# Reading a Nanobody Interface One Swap at a Time

## The starting design and how it sits

The target is a putative quinol monooxygenase from Alphaproteobacteria, and the binder is a nanobody. Everything below, poses and outcomes alike, is computed by a structural model; it is plausible but has not been tested at the bench.

Target sequence: MFAVTVTFQVDPSQITPFKAAMRINAQSTLTQEEGCRQFDVCTTPERPSEVFLYEIYDNEAAFKSHMTTSHFEAFGQATKGMVISKDVKLFSEVQR

Starting nanobody: QVQLQESGGGVVGPGGSLRLACAFSGRTDSILALAWFRQTPGEERDFVAAIFLATGFTSYGDFVEGRFTITRDNAKNTVNLQMNFLKPEDTADYYCAAREKNPRGYRYSYWGQGTQVTVSS

Residues are numbered sequentially along each chain shown, so the nanobody numbers do not follow an antibody scheme.

The nanobody sits mainly on a target helix running from Arg23 to Gln32, and on the loop and strand after it, Glu33 to Gln38. Its CDR2 covers the helix: Phe52 packs against target Gln27 and Thr31, Phe57 against Gln27, and Ala50 against Thr31, while Ser59 hydrogen-bonds to Thr31. CDR3 handles the loop and strand. There the Arg99 side chain hydrogen-bonds to the backbone of target Leu30, Glu33 and Cys36, and Tyr106 packs on Leu30 and Arg37 and pairs with Arg37 backbone to backbone. The framework helps too, with a salt bridge from Arg45 to target Glu34.

Each mutant below is built on the template, meaning the best design so far, and compared with it.

## Mutant 1: leucine for Arg99, leucine for Gly105, glutamine for Tyr108

Three CDR3 swaps come together. In the template, Arg99 makes the backbone hydrogen bonds just described and packs on target Leu30. Gly105 only grazes Arg37, Gln38 and Arg96 of the target, and the Tyr108 side chain hydrogen-bonds to the backbone of Thr31.

Predicted affinity is much lower, and the template stands. The model finds no placement it trusts, so there are no new contacts to read. One likely factor is that leucine cannot make arginine's hydrogen bonds, though the three swaps are not separated.

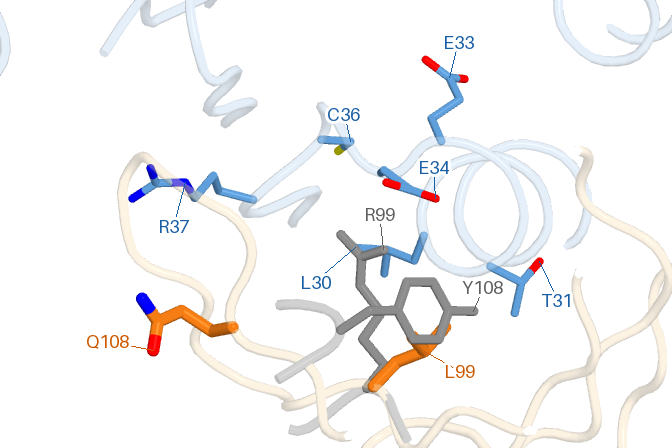
Leucine in place of Arg99 and glutamine in place of Tyr108, near target Leu30, Thr31, Glu33, Glu34, Cys36 and Arg37; old side chains are gray, new ones orange and target residues blue. The close-ups each come from a single predicted structure, whose polar contacts are dashed; the text goes by what most predictions agree on, which may be fewer bonds.

## Mutant 2: alanine for Phe57, threonine for Ser59, isoleucine for Pro103

Phe57 packs on target Gln27, Ser59 hydrogen-bonds to target Thr31, and Pro103, in CDR3, comes only marginally near target Arg96.

This mutant's predicted affinity is much lower, so none of its swaps is kept. Again the predicted pose is too uncertain to interpret. Alanine offers far less surface than phenylalanine for packing on Gln27, which may contribute, but the trio cannot be untangled.

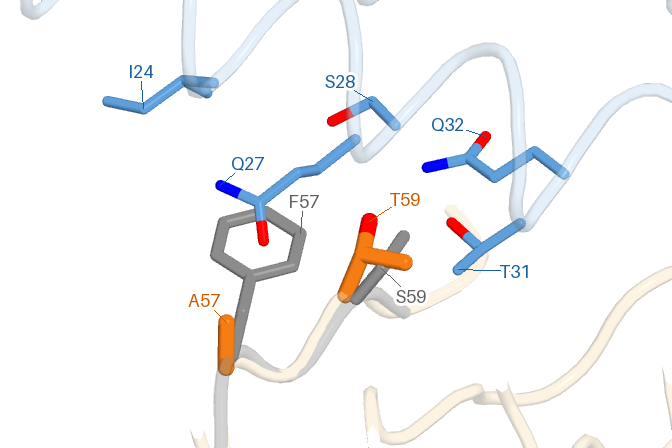
Alanine in place of Phe57 and threonine in place of Ser59, near target Ile24, Gln27, Ser28, Thr31 and Gln32.

## Mutant 3: histidine for Phe52, tyrosine for Arg104, histidine for Tyr108

Phe52 packs on target Gln27 and Thr31. Arg104 hydrogen-bonds to target Arg96 through its own backbone, and the Tyr108 side chain bonds to the backbone of Thr31.

The outcome is a much lower predicted affinity; the template does not change. With no dependable pose, the contacts cannot say which swap matters. Histidine is more polar than phenylalanine, so it may suit the packing role at 52 poorly.

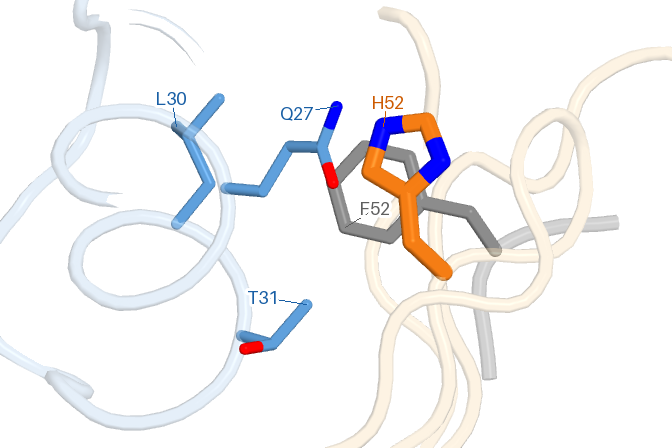
Histidine in place of Phe52, near target Gln27, Leu30 and Thr31.

## Mutant 4: aspartate for Thr55

This single swap is in CDR2, where Thr55 makes only slight contact with target Gln27.

Predicted affinity is higher, and Asp55 joins the template. The new side chain forms a salt bridge with target Arg23 and a hydrogen bond to Gln27. The likely reason is charge: an acid now faces a basic residue that had no partner here.

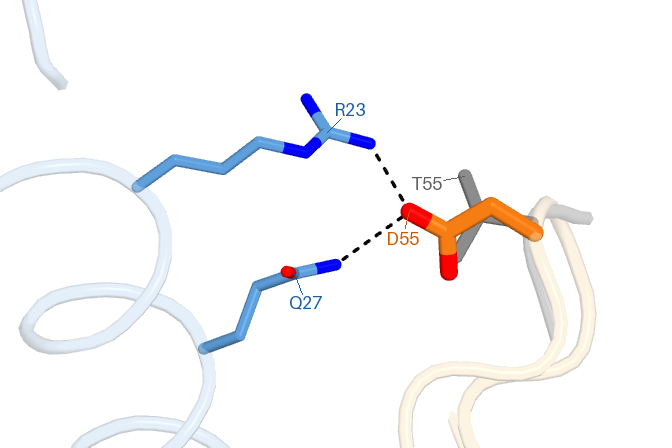
Aspartate in place of Thr55, near target Arg23 and Gln27.

## Mutant 5: leucine for Phe52, glutamine for Asp55, lysine for Arg104

Phe52 packs on target Gln27 and Thr31, Asp55 holds Arg23 and Gln27, and Arg104 makes its backbone hydrogen bond to Arg96.

Here predicted affinity is lower, and the template keeps its own residues. Leu52 and Lys104 retain the contacts of the residues they replace, but Gln55 loses the salt bridge and merely brushes Gln27. Elsewhere, Phe57 gains packing on target Ser28, while Arg99 and Tyr106 stop packing on Leu30. Loss of the negative charge at 55 probably hurts, though the other swaps may share in the result.

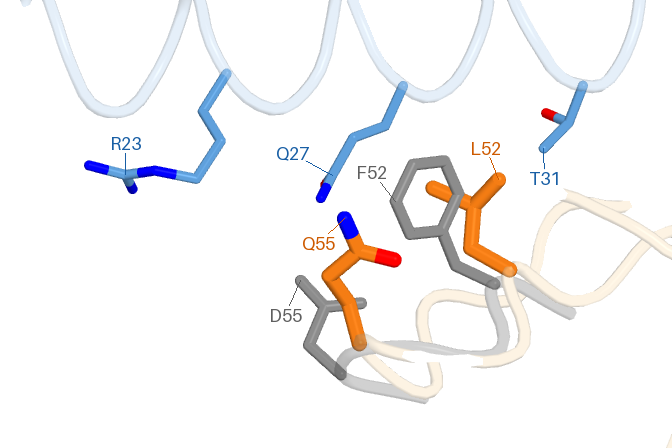
Leucine in place of Phe52 and glutamine in place of Asp55, near target Arg23, Gln27 and Thr31.

## Mutant 6: tyrosine for Phe52

Position 52 is now tested alone. Phe52 still packs on target Gln27 and Thr31, and tyrosine differs from it by one hydroxyl group.

That small change comes with a much lower predicted affinity, and Phe52 stays. The model no longer commits to a binding pose. Perhaps the added polar group is poorly tolerated in this packed spot, but no contacts are available to confirm it.

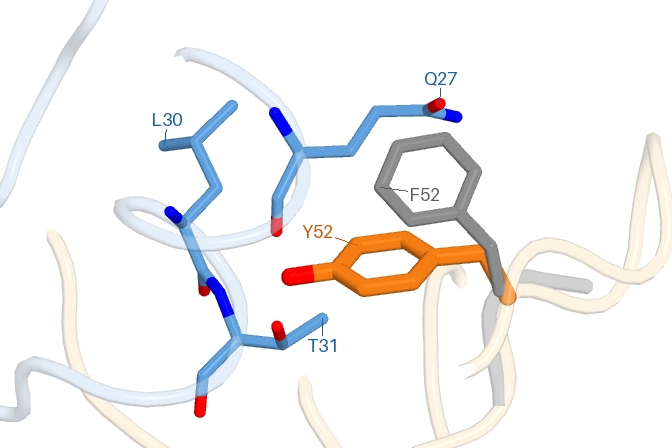
Tyrosine in place of Phe52, near target Gln27, Leu30 and Thr31.

## Mutant 7: glycine for Asp55, phenylalanine for Ser59, aspartate for Pro103

Asp55 bridges to target Arg23 and bonds to Gln27. Ser59 hydrogen-bonds to Thr31 and now also packs on Gln32, while Pro103 remains at the margin near Arg96.

Predicted affinity is much lower, and the template is unchanged. No reliable pose emerges. Glycine has no side chain with which to keep the salt bridge, a plausible part of the loss, and phenylalanine cannot replace serine's hydrogen bond.

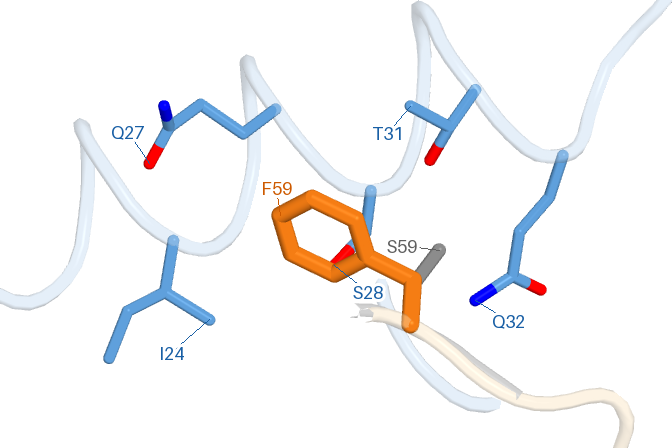
Phenylalanine in place of Ser59, near target Ile24, Gln27, Ser28, Thr31 and Gln32.

## Mutant 8: isoleucine for Phe52, serine for Ala54, tyrosine for Arg104

Phe52 has its usual packing on target Gln27 and Thr31. Ala54 has no steady contact with the target, and Arg104 bonds to Arg96 through its backbone.

Predicted affinity is much higher, and all three swaps enter the template. Ile52 packs on the same two residues, Ser54 still touches nothing steadily, and Tyr104 keeps the backbone bond. Arg99 adds a hydrogen bond to the backbone of target Glu34. Removing a positive charge near Arg96 may help, but the credit cannot be divided among the three.

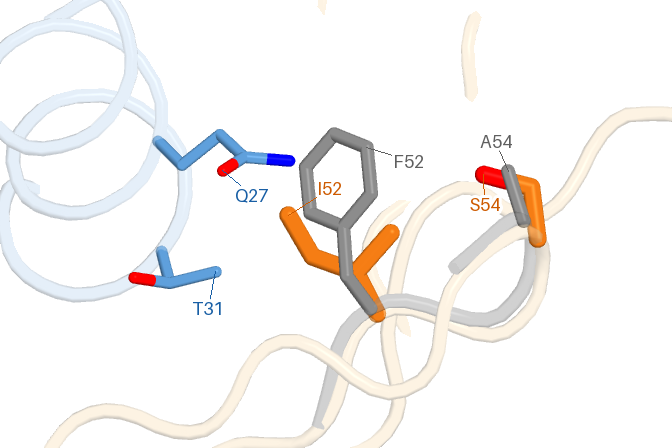
Isoleucine in place of Phe52 and serine in place of Ala54, near target Gln27 and Thr31.

## Mutant 9: proline for Arg99

The Arg99 side chain now hydrogen-bonds to the backbone of target Leu30, Glu33, Glu34 and Cys36, and packs on Leu30.

With proline there, predicted affinity is much lower, so Arg99 remains. The pose is lost along with the binding prediction. Proline's side chain cannot form hydrogen bonds, which probably leaves this stretch of target backbone unsatisfied.

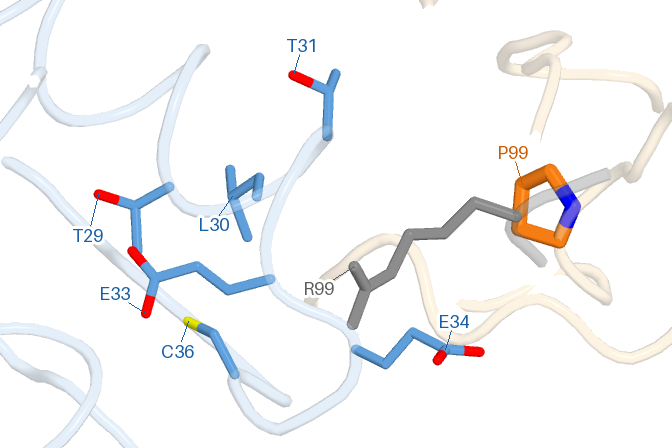
Proline in place of Arg99, near target Thr29, Leu30, Thr31, Glu33, Glu34 and Cys36.

## Mutant 10: asparagine for Phe57

In the current template, Phe57 packs on target Ile24 and Gln27.

The swap gives a much lower predicted affinity and is dropped. This time the pose can be read: Asn57 hardly reaches Gln27. Asp55 loses both its salt bridge and its hydrogen bond, and Arg99 loses its bond to Glu34. Tyr104 packing on Arg96 and Trp111 packing on Glu34 are gains, but evidently do not compensate. A small polar side chain seems a poor substitute for a large aromatic one here.

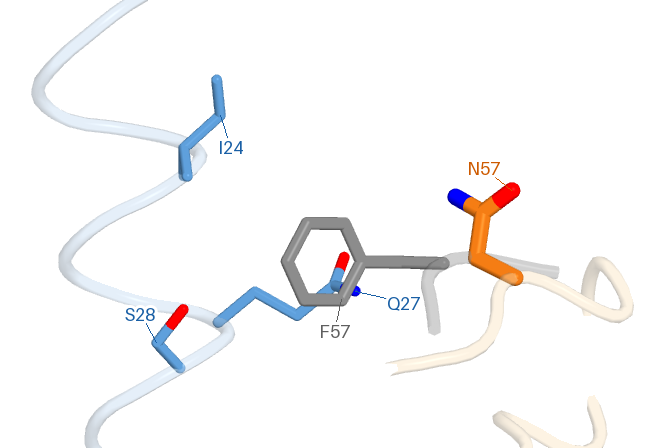
Asparagine in place of Phe57, near target Ile24, Gln27 and Ser28.

## Mutant 11: phenylalanine for Leu32

Leu32 lies in CDR1 and makes only passing contact with target Leu30.

Predicted affinity is higher, and Phe32 is carried forward. It packs properly on Leu30, and framework Trp111 now packs on target Glu34. The larger aromatic side chain likely covers more of this greasy spot.

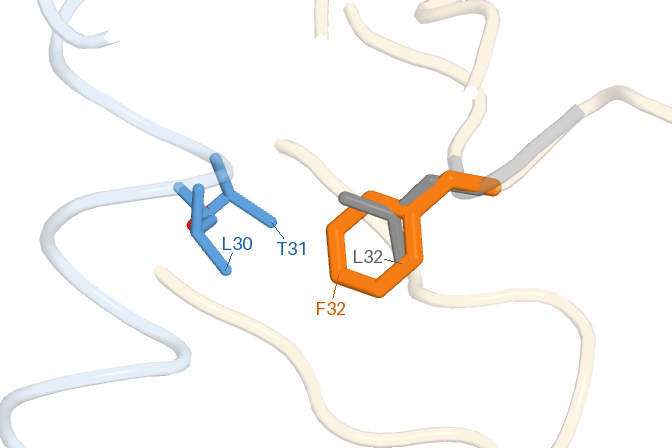
Phenylalanine in place of Leu32, near target Leu30 and Thr31.

## Mutant 12: serine for Ala50, glutamate for Asp55, tryptophan for Pro103

Ala50 packs on target Thr31, Asp55 holds Arg23 and Gln27, and Pro103 sits at the edge near Arg96.

Predicted affinity is lower, and the template is retained. Yet Ser50 keeps the packing and adds a hydrogen bond to Thr31, and Glu55 preserves both of aspartate's contacts. Trp103 has no steady contact. Phe47 no longer packs on Thr31, and Arg99 loses its bond to Glu34. These losses fit the drop, but do not show which swap causes it.

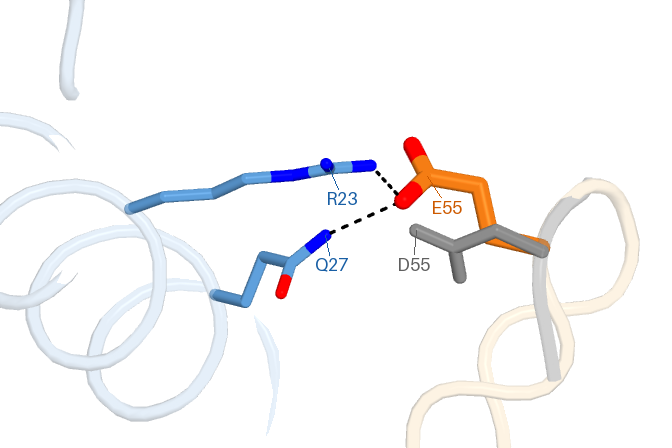
Glutamate in place of Asp55, near target Arg23 and Gln27.

## Mutant 13: tyrosine for Pro103

Position 103 now changes alone. Pro103 makes only faint contact with target Arg96.

Predicted affinity is essentially unchanged, and the template keeps proline. Tyr103 touches Arg96 just as faintly, so the side chain probably points to little that it could use.

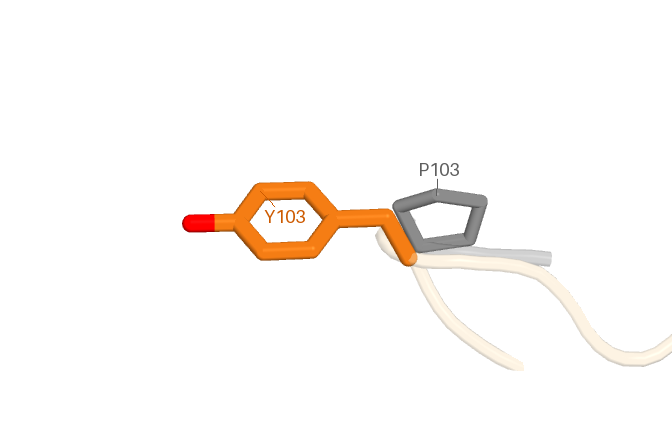
Tyrosine in place of Pro103, with no target residue close enough to be drawn.

## Mutant 14: tyrosine for Phe57, valine for Pro103, glycine for Tyr106

Phe57 packs on target Ile24 and Gln27, and Pro103 is peripheral. Tyr106 packs on Leu30 and Arg37 and pairs with Arg37 through the backbone.

Predicted affinity is much lower, leaving the template as it was. Tyr57 keeps Gln27 and gains a hydrogen bond to Ser28, but loses Ile24; Val103 has no steady contact. Gly106 retains only the backbone pairing. Arg99 trades its bonds to Glu33 and Glu34 for one to the backbone of Arg37, and Tyr108 gains packing on Thr31. Losing the tyrosine side chain at 106 is a likely contributor, not an isolated cause.

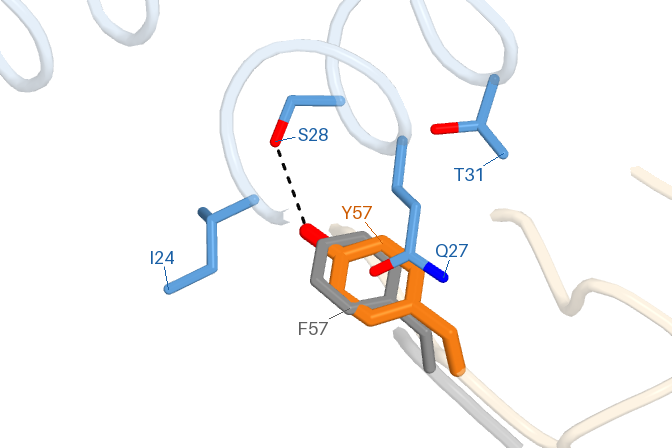
Tyrosine in place of Phe57, near target Ile24, Gln27, Ser28 and Thr31.

## Mutant 15: glycine for Phe32

Phe32 packs on target Leu30.

Its removal brings a much lower predicted affinity, and Phe32 stays. Gly32 makes no steady contact, Arg99 loses its bonds to Glu33 and Glu34, and Tyr106 no longer packs on Leu30. Tyr108 gains packing on Thr31. Without a side chain at 32, Leu30 probably loses valuable cover.

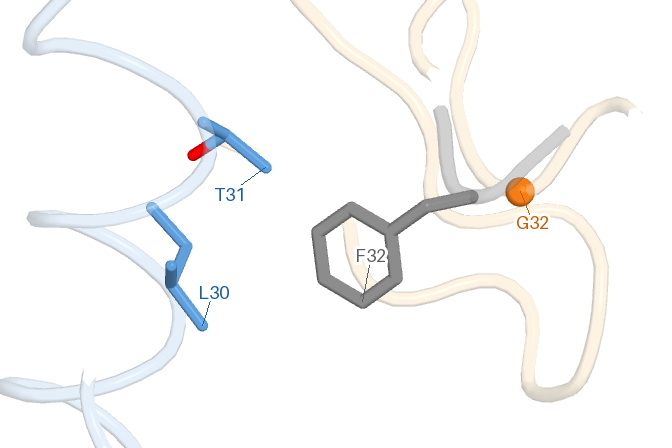
Glycine in place of Phe32, near target Leu30 and Thr31.

## Mutant 16: aspartate for Phe57

Phe57 is still packed on target Ile24 and Gln27.

Predicted affinity is much lower, and phenylalanine is kept. The model offers no pose worth reading. A charged side chain is probably ill suited to a position that works by packing, in keeping with the asparagine result.

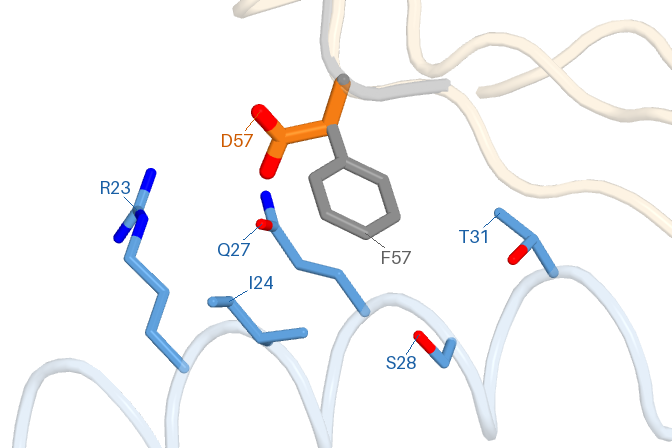
Aspartate in place of Phe57, near target Arg23, Ile24, Gln27, Ser28 and Thr31.

## The best design

The best design overall is mutant 11. It differs from the start by Phe32, Ile52, Ser54, Asp55 and Tyr104, and its predicted affinity is much higher than the starting nanobody's.

Final nanobody: QVQLQESGGGVVGPGGSLRLACAFSGRTDSIFALAWFRQTPGEERDFVAAIILSDGFTSYGDFVEGRFTITRDNAKNTVNLQMNFLKPEDTADYYCAAREKNPYGYRYSYWGQGTQVTVSS

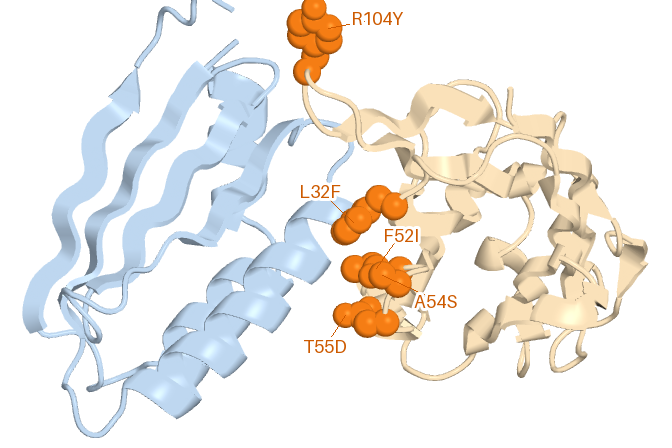
The whole final complex, with the target pale blue, the binder pale orange and the side chains that differ from the start shown as orange spheres.

## What this target wants from a binder

On the helix, the predictions favor an acid at binder position 55 to meet target Arg23. Aspartate helps on its own; glutamate keeps the contacts, but was tried only in a mixed mutant that fell. Position 57 favors phenylalanine: asparagine and aspartate each fail alone. Position 52 favors a side chain without polar groups. Isoleucine belongs to a successful trio, tyrosine alone does badly, and leucine remains unresolved because it arrived with other swaps.

Around target Leu30, a large aromatic at position 32 is favored, with phenylalanine ahead of both leucine and glycine. Arg99 looks hard to replace, since its side chain serves several backbone groups at once and proline alone is very costly. Tyr106 and Tyr108 are best kept, though more cautiously, as they changed only in company.

Near target Arg96, tyrosine at position 104 is compatible with the best prediction, and the bond there comes from the backbone. Position 103 offers little: tyrosine alone changes nothing. The broad advice is to match charge at Arg23, keep greasy and aromatic packing along the helix, protect Arg99, and avoid small or polar replacements where a side chain earns its place by packing.